# Substitutions in a nanobody against a P-II family protein

The target is a nitrogen regulatory protein of the P-II family, from Gammaproteobacteria.

Target sequence: MTLQPAYRVSVQVPPEHLQAVQEGICAVEPLRGGHYDRVMWIDAVGEEQFRPLPGAHPGYGRIGELAKVPSVRLVFVLPRDPERLARVIEAGIRPHHPWEVPAIFVDECWIWAPPS

Starting nanobody, numbered sequentially along the chain: QVQLVESGGGSVQAGGSLRLSCAASGSISSFKVVGWFRQAPGKEREGVAALLVRSGYAYYADSVKGRFTVSLDNAKNTVYLQMNSLKPEDTALYYCAAVRGNFVGWSTEESYSYWGQGTQVTVSA

A model of the two together, with the target as the first chain:
Amino acid sequence: MTLQPAYRVSVQVPPEHLQAVQEGICAVEPLRGGHYDRVMWIDAVGEEQFRPLPGAHPGYGRIGELAKVPSVRLVFVLPRDPERLARVIEAGIRPHHPWEVPAIFVDECWIWAPPS
Amino acid sequence: QVQLVESGGGSVQAGGSLRLSCAASGSISSFKVVGWFRQAPGKEREGVAALLVRSGYAYYADSVKGRFTVSLDNAKNTVYLQMNSLKPEDTALYYCAAVRGNFVGWSTEESYSYWGQGTQVTVSA
């Protein structure tokens, strides 16, 4: 066991769409940790807040009005590989996410894991 | 503006199959999701299935899982609803709907901005 360089990825997902996003990620990235795959962390339901501006194409809410919707933080880890990160975002997350611009956060980190 | 036109409705005996089509006058690839809804006489309109256009991921109502399949043909600019093992309770007016922007619920009517006029499906015992 050693510290391995990684990305920690967090994405905000409405609860109804959580499974779609998880399946989308796992279709392009196994998320392995030793003898486990599909490894993710799912936080308790919170809220995501936004106000659509002129030029938006809202499927939810109205231009100029503050909206709050249920949201879950989905967290997973990737090896520190920019190409894998880009593939997961563009093929795994974005096509399965209900927002045009999902809230996606990426931190460089180390994870305590077996050597790859 | 984009128009949605359903077709393929008709009458069929229980156990039969139908394929509904939803053709868009503009590019269907511009939508985030295309959904199918239905309304039986005296009932509220309900979500049946939806397709995320970019990924091909599909949602289904529990009542139709395993019997209905939604799909996209990009070349024909058309979304299909294949309905197998039809039951009398599937009798309804079927609507195609779509949204370009954000949405919260795949089965929530309010999420959808574009609607077709519907095609009738009748399943006899």

The structures and binding outcomes here are a model's predictions about the interface, not measurements.

## Tyr59Gly and Val104Lys

Binder Tyr59, in CDR2, hydrogen-bonds to target His17. Binder Val104, in CDR3, bonds to the same histidine through its backbone and rests against target Tyr60 and Trp99. For Tyr59Gly with Val104Lys, predicted binding is lower than for the starting design, which remains the current lead.

The mutant cannot be placed reliably on the target. Losing the tyrosine or putting a charge among aromatic rings could each be responsible.

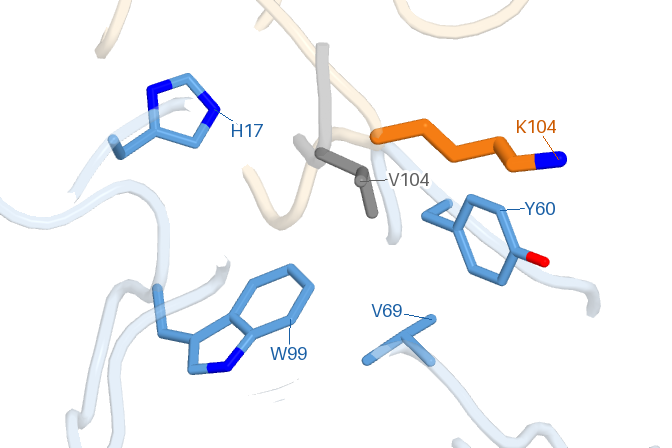
Val104Lys overlaid on the earlier pose, with the old side chain gray, the new one orange, and target His17, Tyr60, Val69 and Trp99 blue. Throughout, dashed lines are the polar contacts of just the one model drawn; the text follows the consensus of the predictions, so the two can differ.

## Ser55Thr and Gly105Ser

In CDR2, binder Ser55 hydrogen-bonds to the backbone of target Pro95 and touches both Pro95 and His96. Binder Gly105, in CDR3, grazes target Glu16 and His17. If the binder is given Ser55Thr and Gly105Ser, it is expected to bind worse.

The new contacts are uncertain. Both substitutions enlarge a small residue, so crowding at either site is plausible.

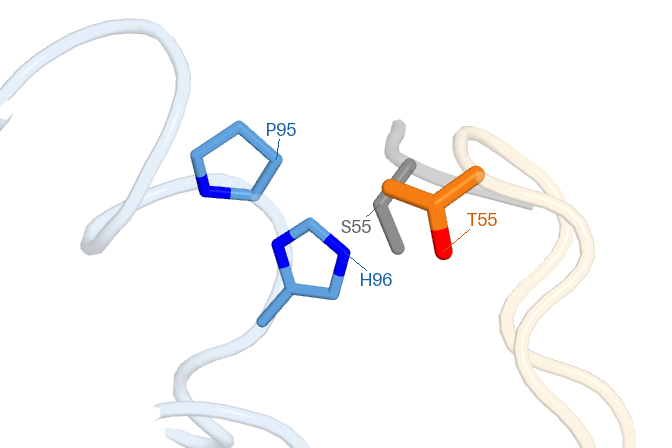
Ser55Thr beside target Pro95 and His96.

## Asn102Thr

Binder Asn102, in CDR3, pairs its backbone with that of target Gly59 and Tyr60. It also lies against target Trp99 and hydrogen-bonds to the backbone of target Glu100. The Asn102Thr mutant is predicted to have lower affinity.

No dependable bound structure emerges. Threonine branches close to the main chain and may disturb the loop shape that backbone pairing requires.

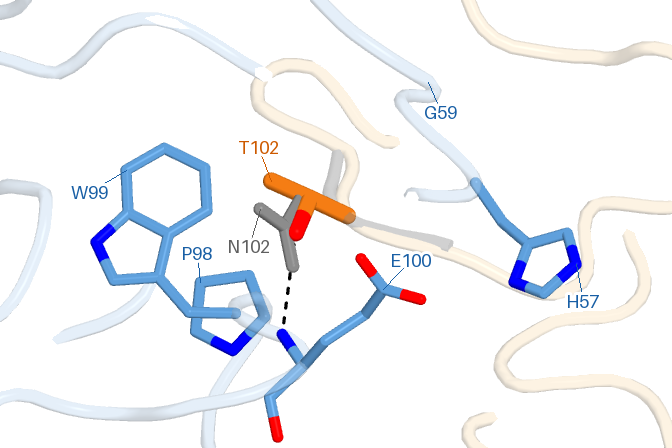
Asn102Thr with target His57, Gly59, Pro98, Trp99 and Glu100.

## Tyr57Phe and Tyr59Ser

In CDR2, binder Tyr57 lies across target Ala20, Glu23 and His96, all in helices, while binder Tyr59 bonds to target His17. For Tyr57Phe with Tyr59Ser, computed binding is lower.

The mutant's placement is unresolved. Phenylalanine keeps the ring without the hydroxyl, whereas serine offers a hydroxyl with much less reach. The latter may forfeit the histidine bond, but the two effects cannot be separated.

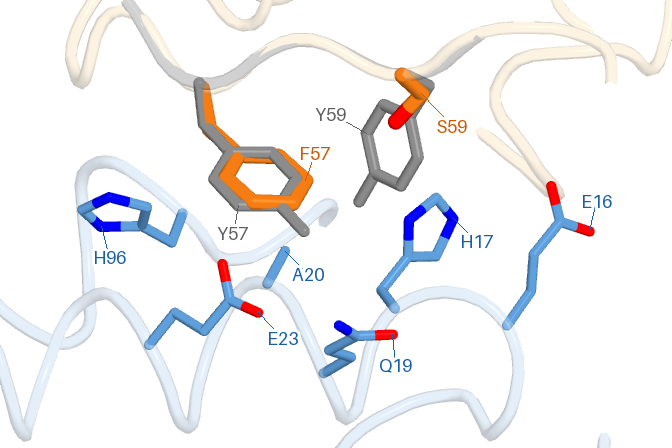
Tyr57Phe and Tyr59Ser overlaid on the earlier pose, near target His17, Ala20, Glu23 and His96.

## Asn102Phe

Binder Asn102 bridges two target loops, one bearing Gly59 and Tyr60, the other Trp99 and Glu100. Given phenylalanine here, the binder is expected to bind worse.

The model settles on no trustworthy arrangement. A bulky ring cannot hydrogen-bond as the amide does, and it may push the neighboring backbones out of alignment.

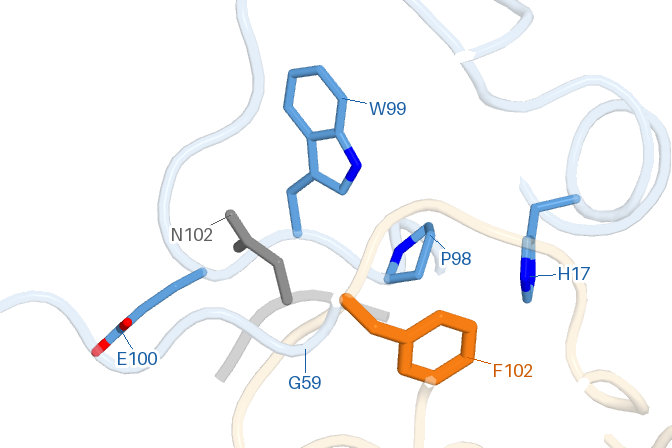
Asn102Phe among target His17, Gly59, Pro98, Trp99 and Glu100.

## Lys32Ser and Ser107Phe

Binder Lys32 reaches from CDR1 to hydrogen-bond with the target backbone at Arg94 and His97, leaning on target Pro98. Binder Ser107, in CDR3, only brushes target Glu16. Together, Lys32Ser and Ser107Phe are modelled as affinity-lowering.

No new contacts can be assigned securely. Serine is probably too short to replace lysine, although the added phenylalanine could also interfere.

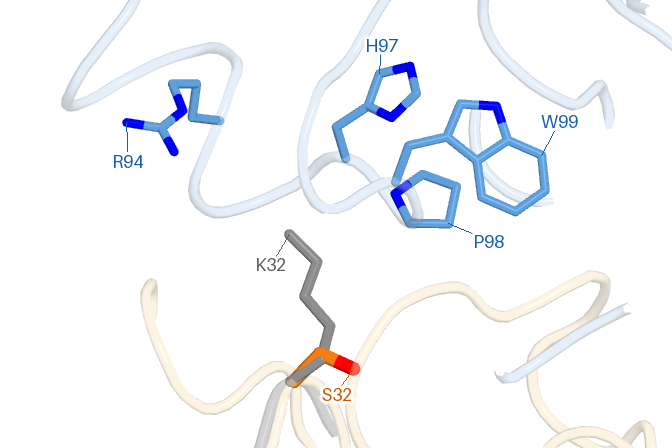
Lys32Ser overlaid on the earlier pose, with target Arg94, His97, Pro98 and Trp99.

## Tyr59Gly and Gly105Ser

This mutant removes the binder tyrosine that bonds to target His17 and adds a side chain at binder Gly105, on the fringe of target Glu16 and His17. For this pair, modelled binding is lower, so the starting design is still the current lead.

The bound geometry is unclear. A lost hydrogen bond or altered loop flexibility could explain the result, but neither substitution has been tested alone.

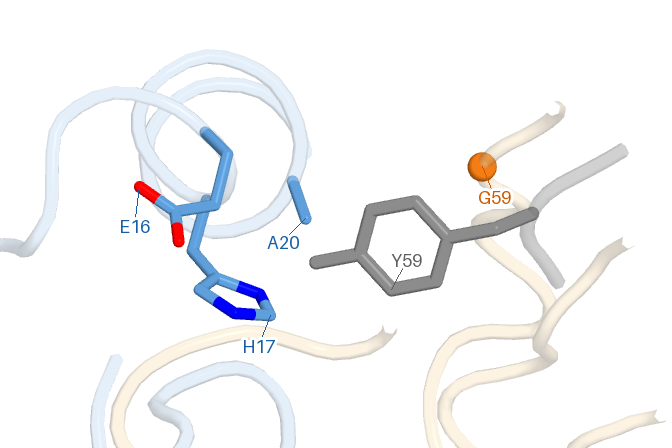
Tyr59Gly near target Glu16, His17 and Ala20.

## Arg54Leu and Ser113Asn

Binder Arg54, in CDR2, rests on target Pro95 and lies near target Arg94, which is also positively charged. Binder Ser113, in CDR3, has no consistent target contact. If the binder receives Arg54Leu and Ser113Asn, it is predicted to bind better, and this mutant becomes the current lead.

Binder Leu54 keeps the proline contact, and binder Asn113 skims target His57, Pro58 and Gly59. Binder Arg100 now also meets target His57. Relief of charge repulsion with nonpolar packing preserved is a likely explanation, though Asn113 may contribute.

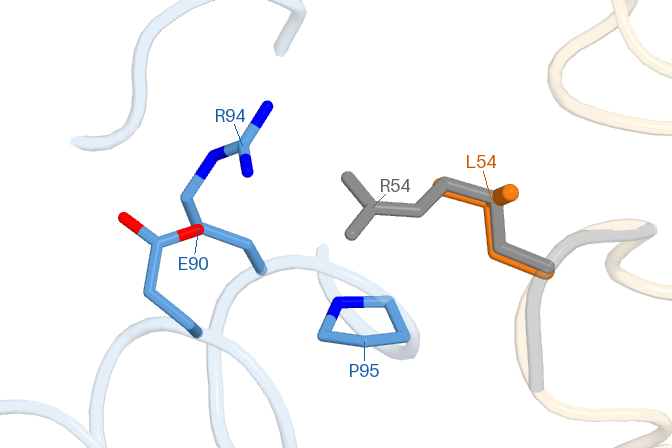
Arg54Leu with target Glu90, Arg94 and Pro95.

## Asn102Thr with Leu54 and Asn113 in place

In the new lead, binder Asn102 still touches target Trp99 and bonds to the target backbone at Gly59, Tyr60 and Glu100. Here Asn102Thr is predicted to be strongly affinity-lowering.

Again the complex cannot be modelled with confidence. A setback in both backgrounds suggests a local requirement of CDR3 that the other changes do not relax.

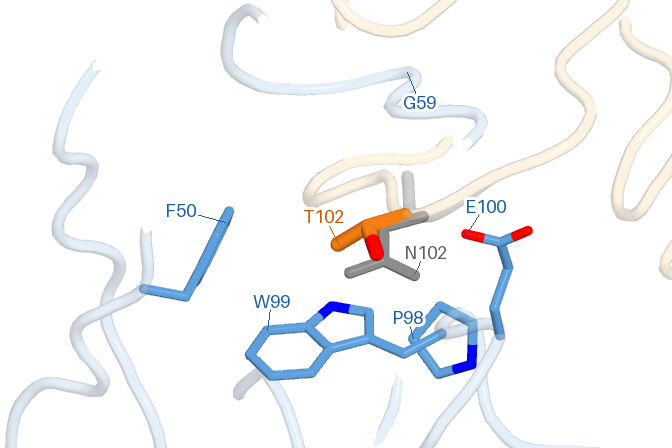
Asn102Thr with target Phe50, Gly59, Pro98, Trp99 and Glu100.

## Val104Gln and Trp106Asn

Binder Val104 nestles against target Tyr60, Val69 and Trp99, with its backbone bonded to target His17. Further along CDR3, Trp106 covers target Glu16 and hydrogen-bonds to it through both backbone and side chain. For Val104Gln with Trp106Asn, predicted binding is far lower.

The mutant has no reliable placement. Polar amides probably substitute poorly for these largely nonpolar side chains. This agrees with the Val104Lys mutant, although neither isolates position 104.

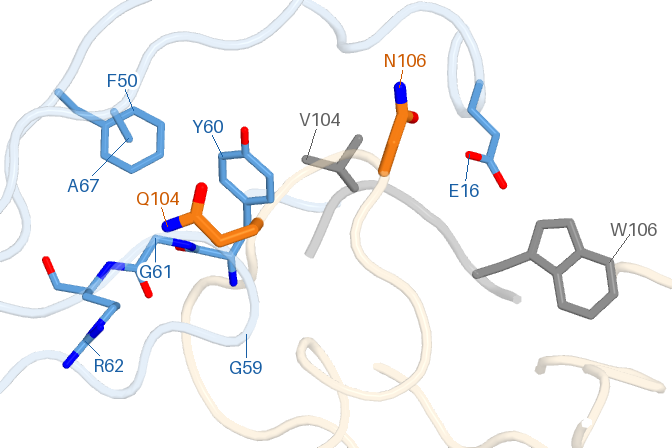
Val104Gln and Trp106Asn overlaid on the earlier pose, with target residues including Glu16, Phe50, Gly59 and Tyr60.

## Tyr59Trp

In the current lead, binder Tyr59 both presses against target His17 and hydrogen-bonds to it. With tryptophan in its place, the binder is expected to bind much worse.

Where the new ring would sit is uncertain. Aromatic character alone seems insufficient: tyrosine's size and hydroxyl position probably matter, which also fits the mutants carrying glycine or serine here.

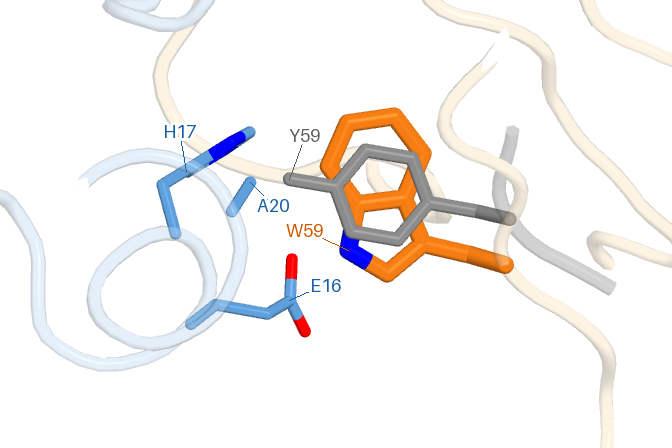
Tyr59Trp beside target Glu16, His17 and Ala20.

## Ala58Pro

Binder Ala58 sits between the CDR2 tyrosines and makes no lasting contact with the target. Ala58Pro is computed to be affinity-enhancing and joins the current lead.

The proline does not engage the target either. Elsewhere, binder Ser111 gains contact with target Gly59, while binder Trp106 loses its side-chain bond to target Glu16. These shifts do not clearly explain the gain. Proline restricts backbone rotation and may hold the flanking tyrosines in a useful orientation.

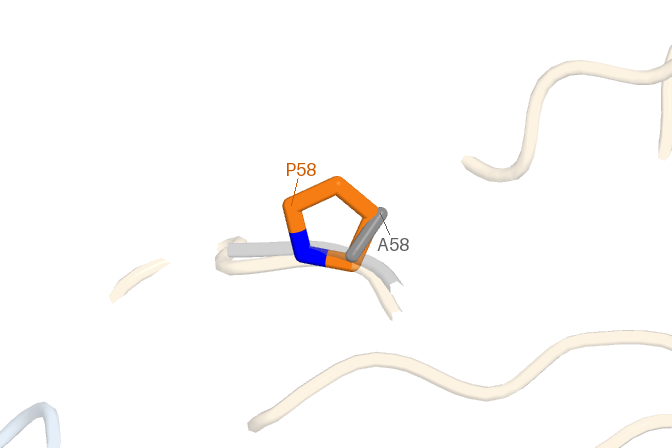
Ala58Pro, with no target residue near enough to be drawn.

## Val33Ala and Ser111His

Binder Val33, in CDR1, has no regular partner on the target. Binder Ser111, in CDR3, touches target Gly59 and hydrogen-bonds to its backbone. For Val33Ala with Ser111His, predicted binding is higher, and both substitutions pass into the current lead.

Binder Ala33 likewise stays out of steady contact. Binder His111 gives up the hydrogen bond but lies against both Gly59 and Tyr60 of the target. The ring's broader surface may outweigh the lost bond, though the smaller residue at 33 could help by letting the binder's loops settle differently.

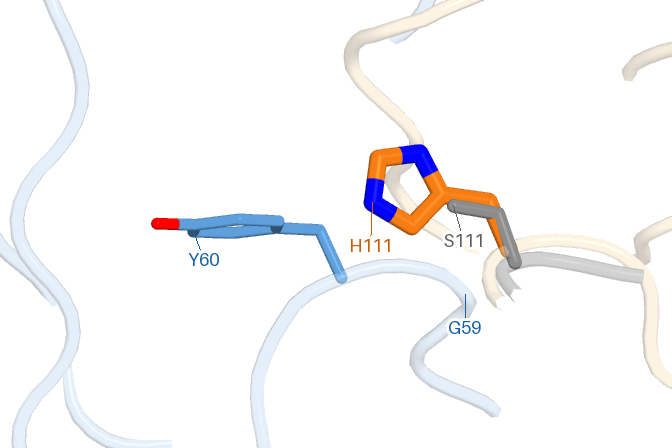
Ser111His next to target Gly59 and Tyr60.

## Asn102Ser and Phe103Leu

Binder Asn102 pairs with the backbone of target Gly59 and Tyr60 and contacts target Trp99 and Glu100. Its neighbor Phe103 rests against target His17 and Pro98. If given Asn102Ser and Phe103Leu, the binder is predicted to bind far worse.

Binder Ser102 keeps the Trp99 and Glu100 contacts but loses the pairing with Gly59 and Tyr60. Binder Leu103 still touches target His17, and its backbone bonds to target His17 and Pro98, but it no longer packs against that proline. Binder Gly101 gains a backbone bond to target Glu100, while binder Arg100 and Trp106 lose their packing against target His57 and Glu16, respectively. CDR3 appears to shift, with new hydrogen bonds failing to repay the losses. Either substitution could drive this.

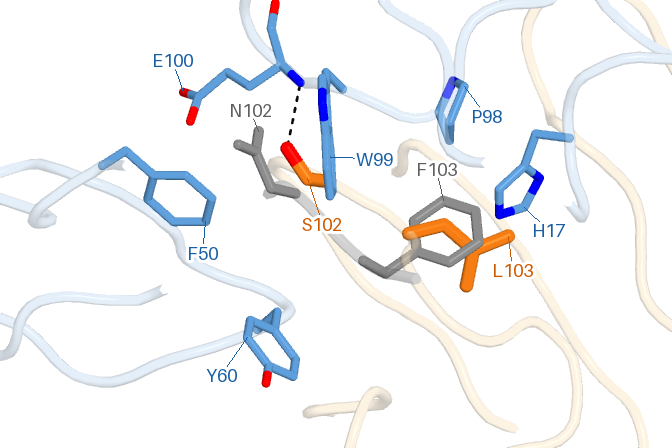
Asn102Ser and Phe103Leu among target His17, Phe50, Tyr60, Pro98, Trp99 and Glu100.

## Gly101Val

Binder Gly101, in CDR3, forms a backbone-to-backbone hydrogen bond with target His57. Gly101Val is modelled as affinity-lowering, so the current lead keeps glycine.

The valine touches target His57 and Pro58, but the backbone bond disappears. Binder Lys32 regains a bond to the backbone of target Arg94, while binder Arg100, Val104 and Trp106 lose packing against target His57, Trp99 and Glu16, respectively. Glycine probably permits a close approach that a branched side chain obstructs.

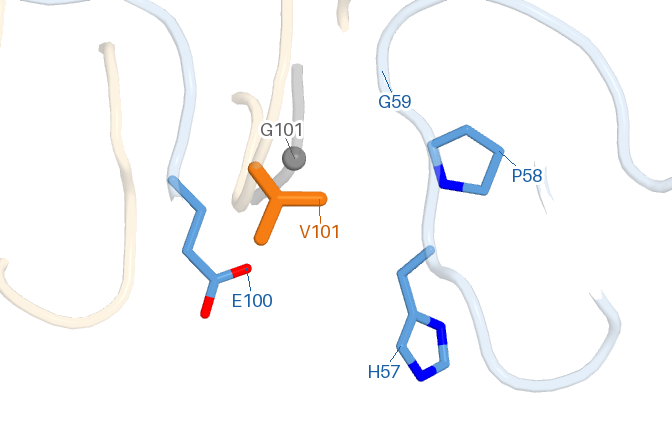
Gly101Val with target His57, Pro58, Gly59 and Glu100.

## The final design

The best design overall carries Val33Ala, Arg54Leu, Ala58Pro, Ser111His and Ser113Asn. It is predicted to bind far better than the starting nanobody, with moderate confidence in the modelled interface.

Final sequence: QVQLVESGGGSVQAGGSLRLSCAASGSISSFKAVGWFRQAPGKEREGVAALLVLSGYPYYADSVKGRFTVSLDNAKNTVYLQMNSLKPEDTALYYCAAVRGNFVGWSTEEHYNYWGQGTQVTVSA

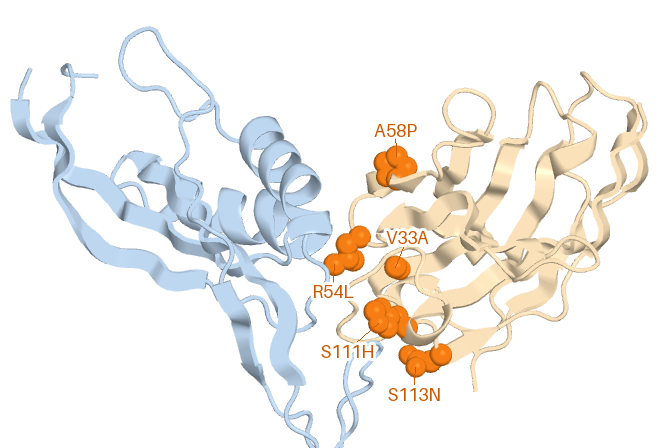
The whole final complex, with the target pale blue, the binder pale orange, and side chains that differ from the start as orange spheres.

## What this target wants from a binder

The predictions favor a CDR3 whose backbone fits closely against the target loop from His57 to Tyr60, with glycine at binder position 101 and asparagine at 102. Nonpolar packing surrounds this pairing: binder Phe103 meets target His17 and Pro98, binder Val104 meets target Tyr60, Val69 and Trp99, and binder Trp106 covers target Glu16. Binder Arg100 and His111 add contacts along the His57 loop.

Outside CDR3, the favored binder has tyrosine at 59 for target His17, proline at 58, and a long hydrogen-bond donor, lysine, at 32 for the target backbone around Pro98. Binder Leu52, Leu54, Tyr57 and the small, polar Ser55 cover the patch at target Pro95 and His96.

The predictions argue against branched or bulky replacements at binder positions 101 and 102, and against exchanging Tyr59. With less certainty, since the evidence comes from paired substitutions, they also disfavor polar replacements at 104 and 106, and a positive charge at 54 beside target Arg94.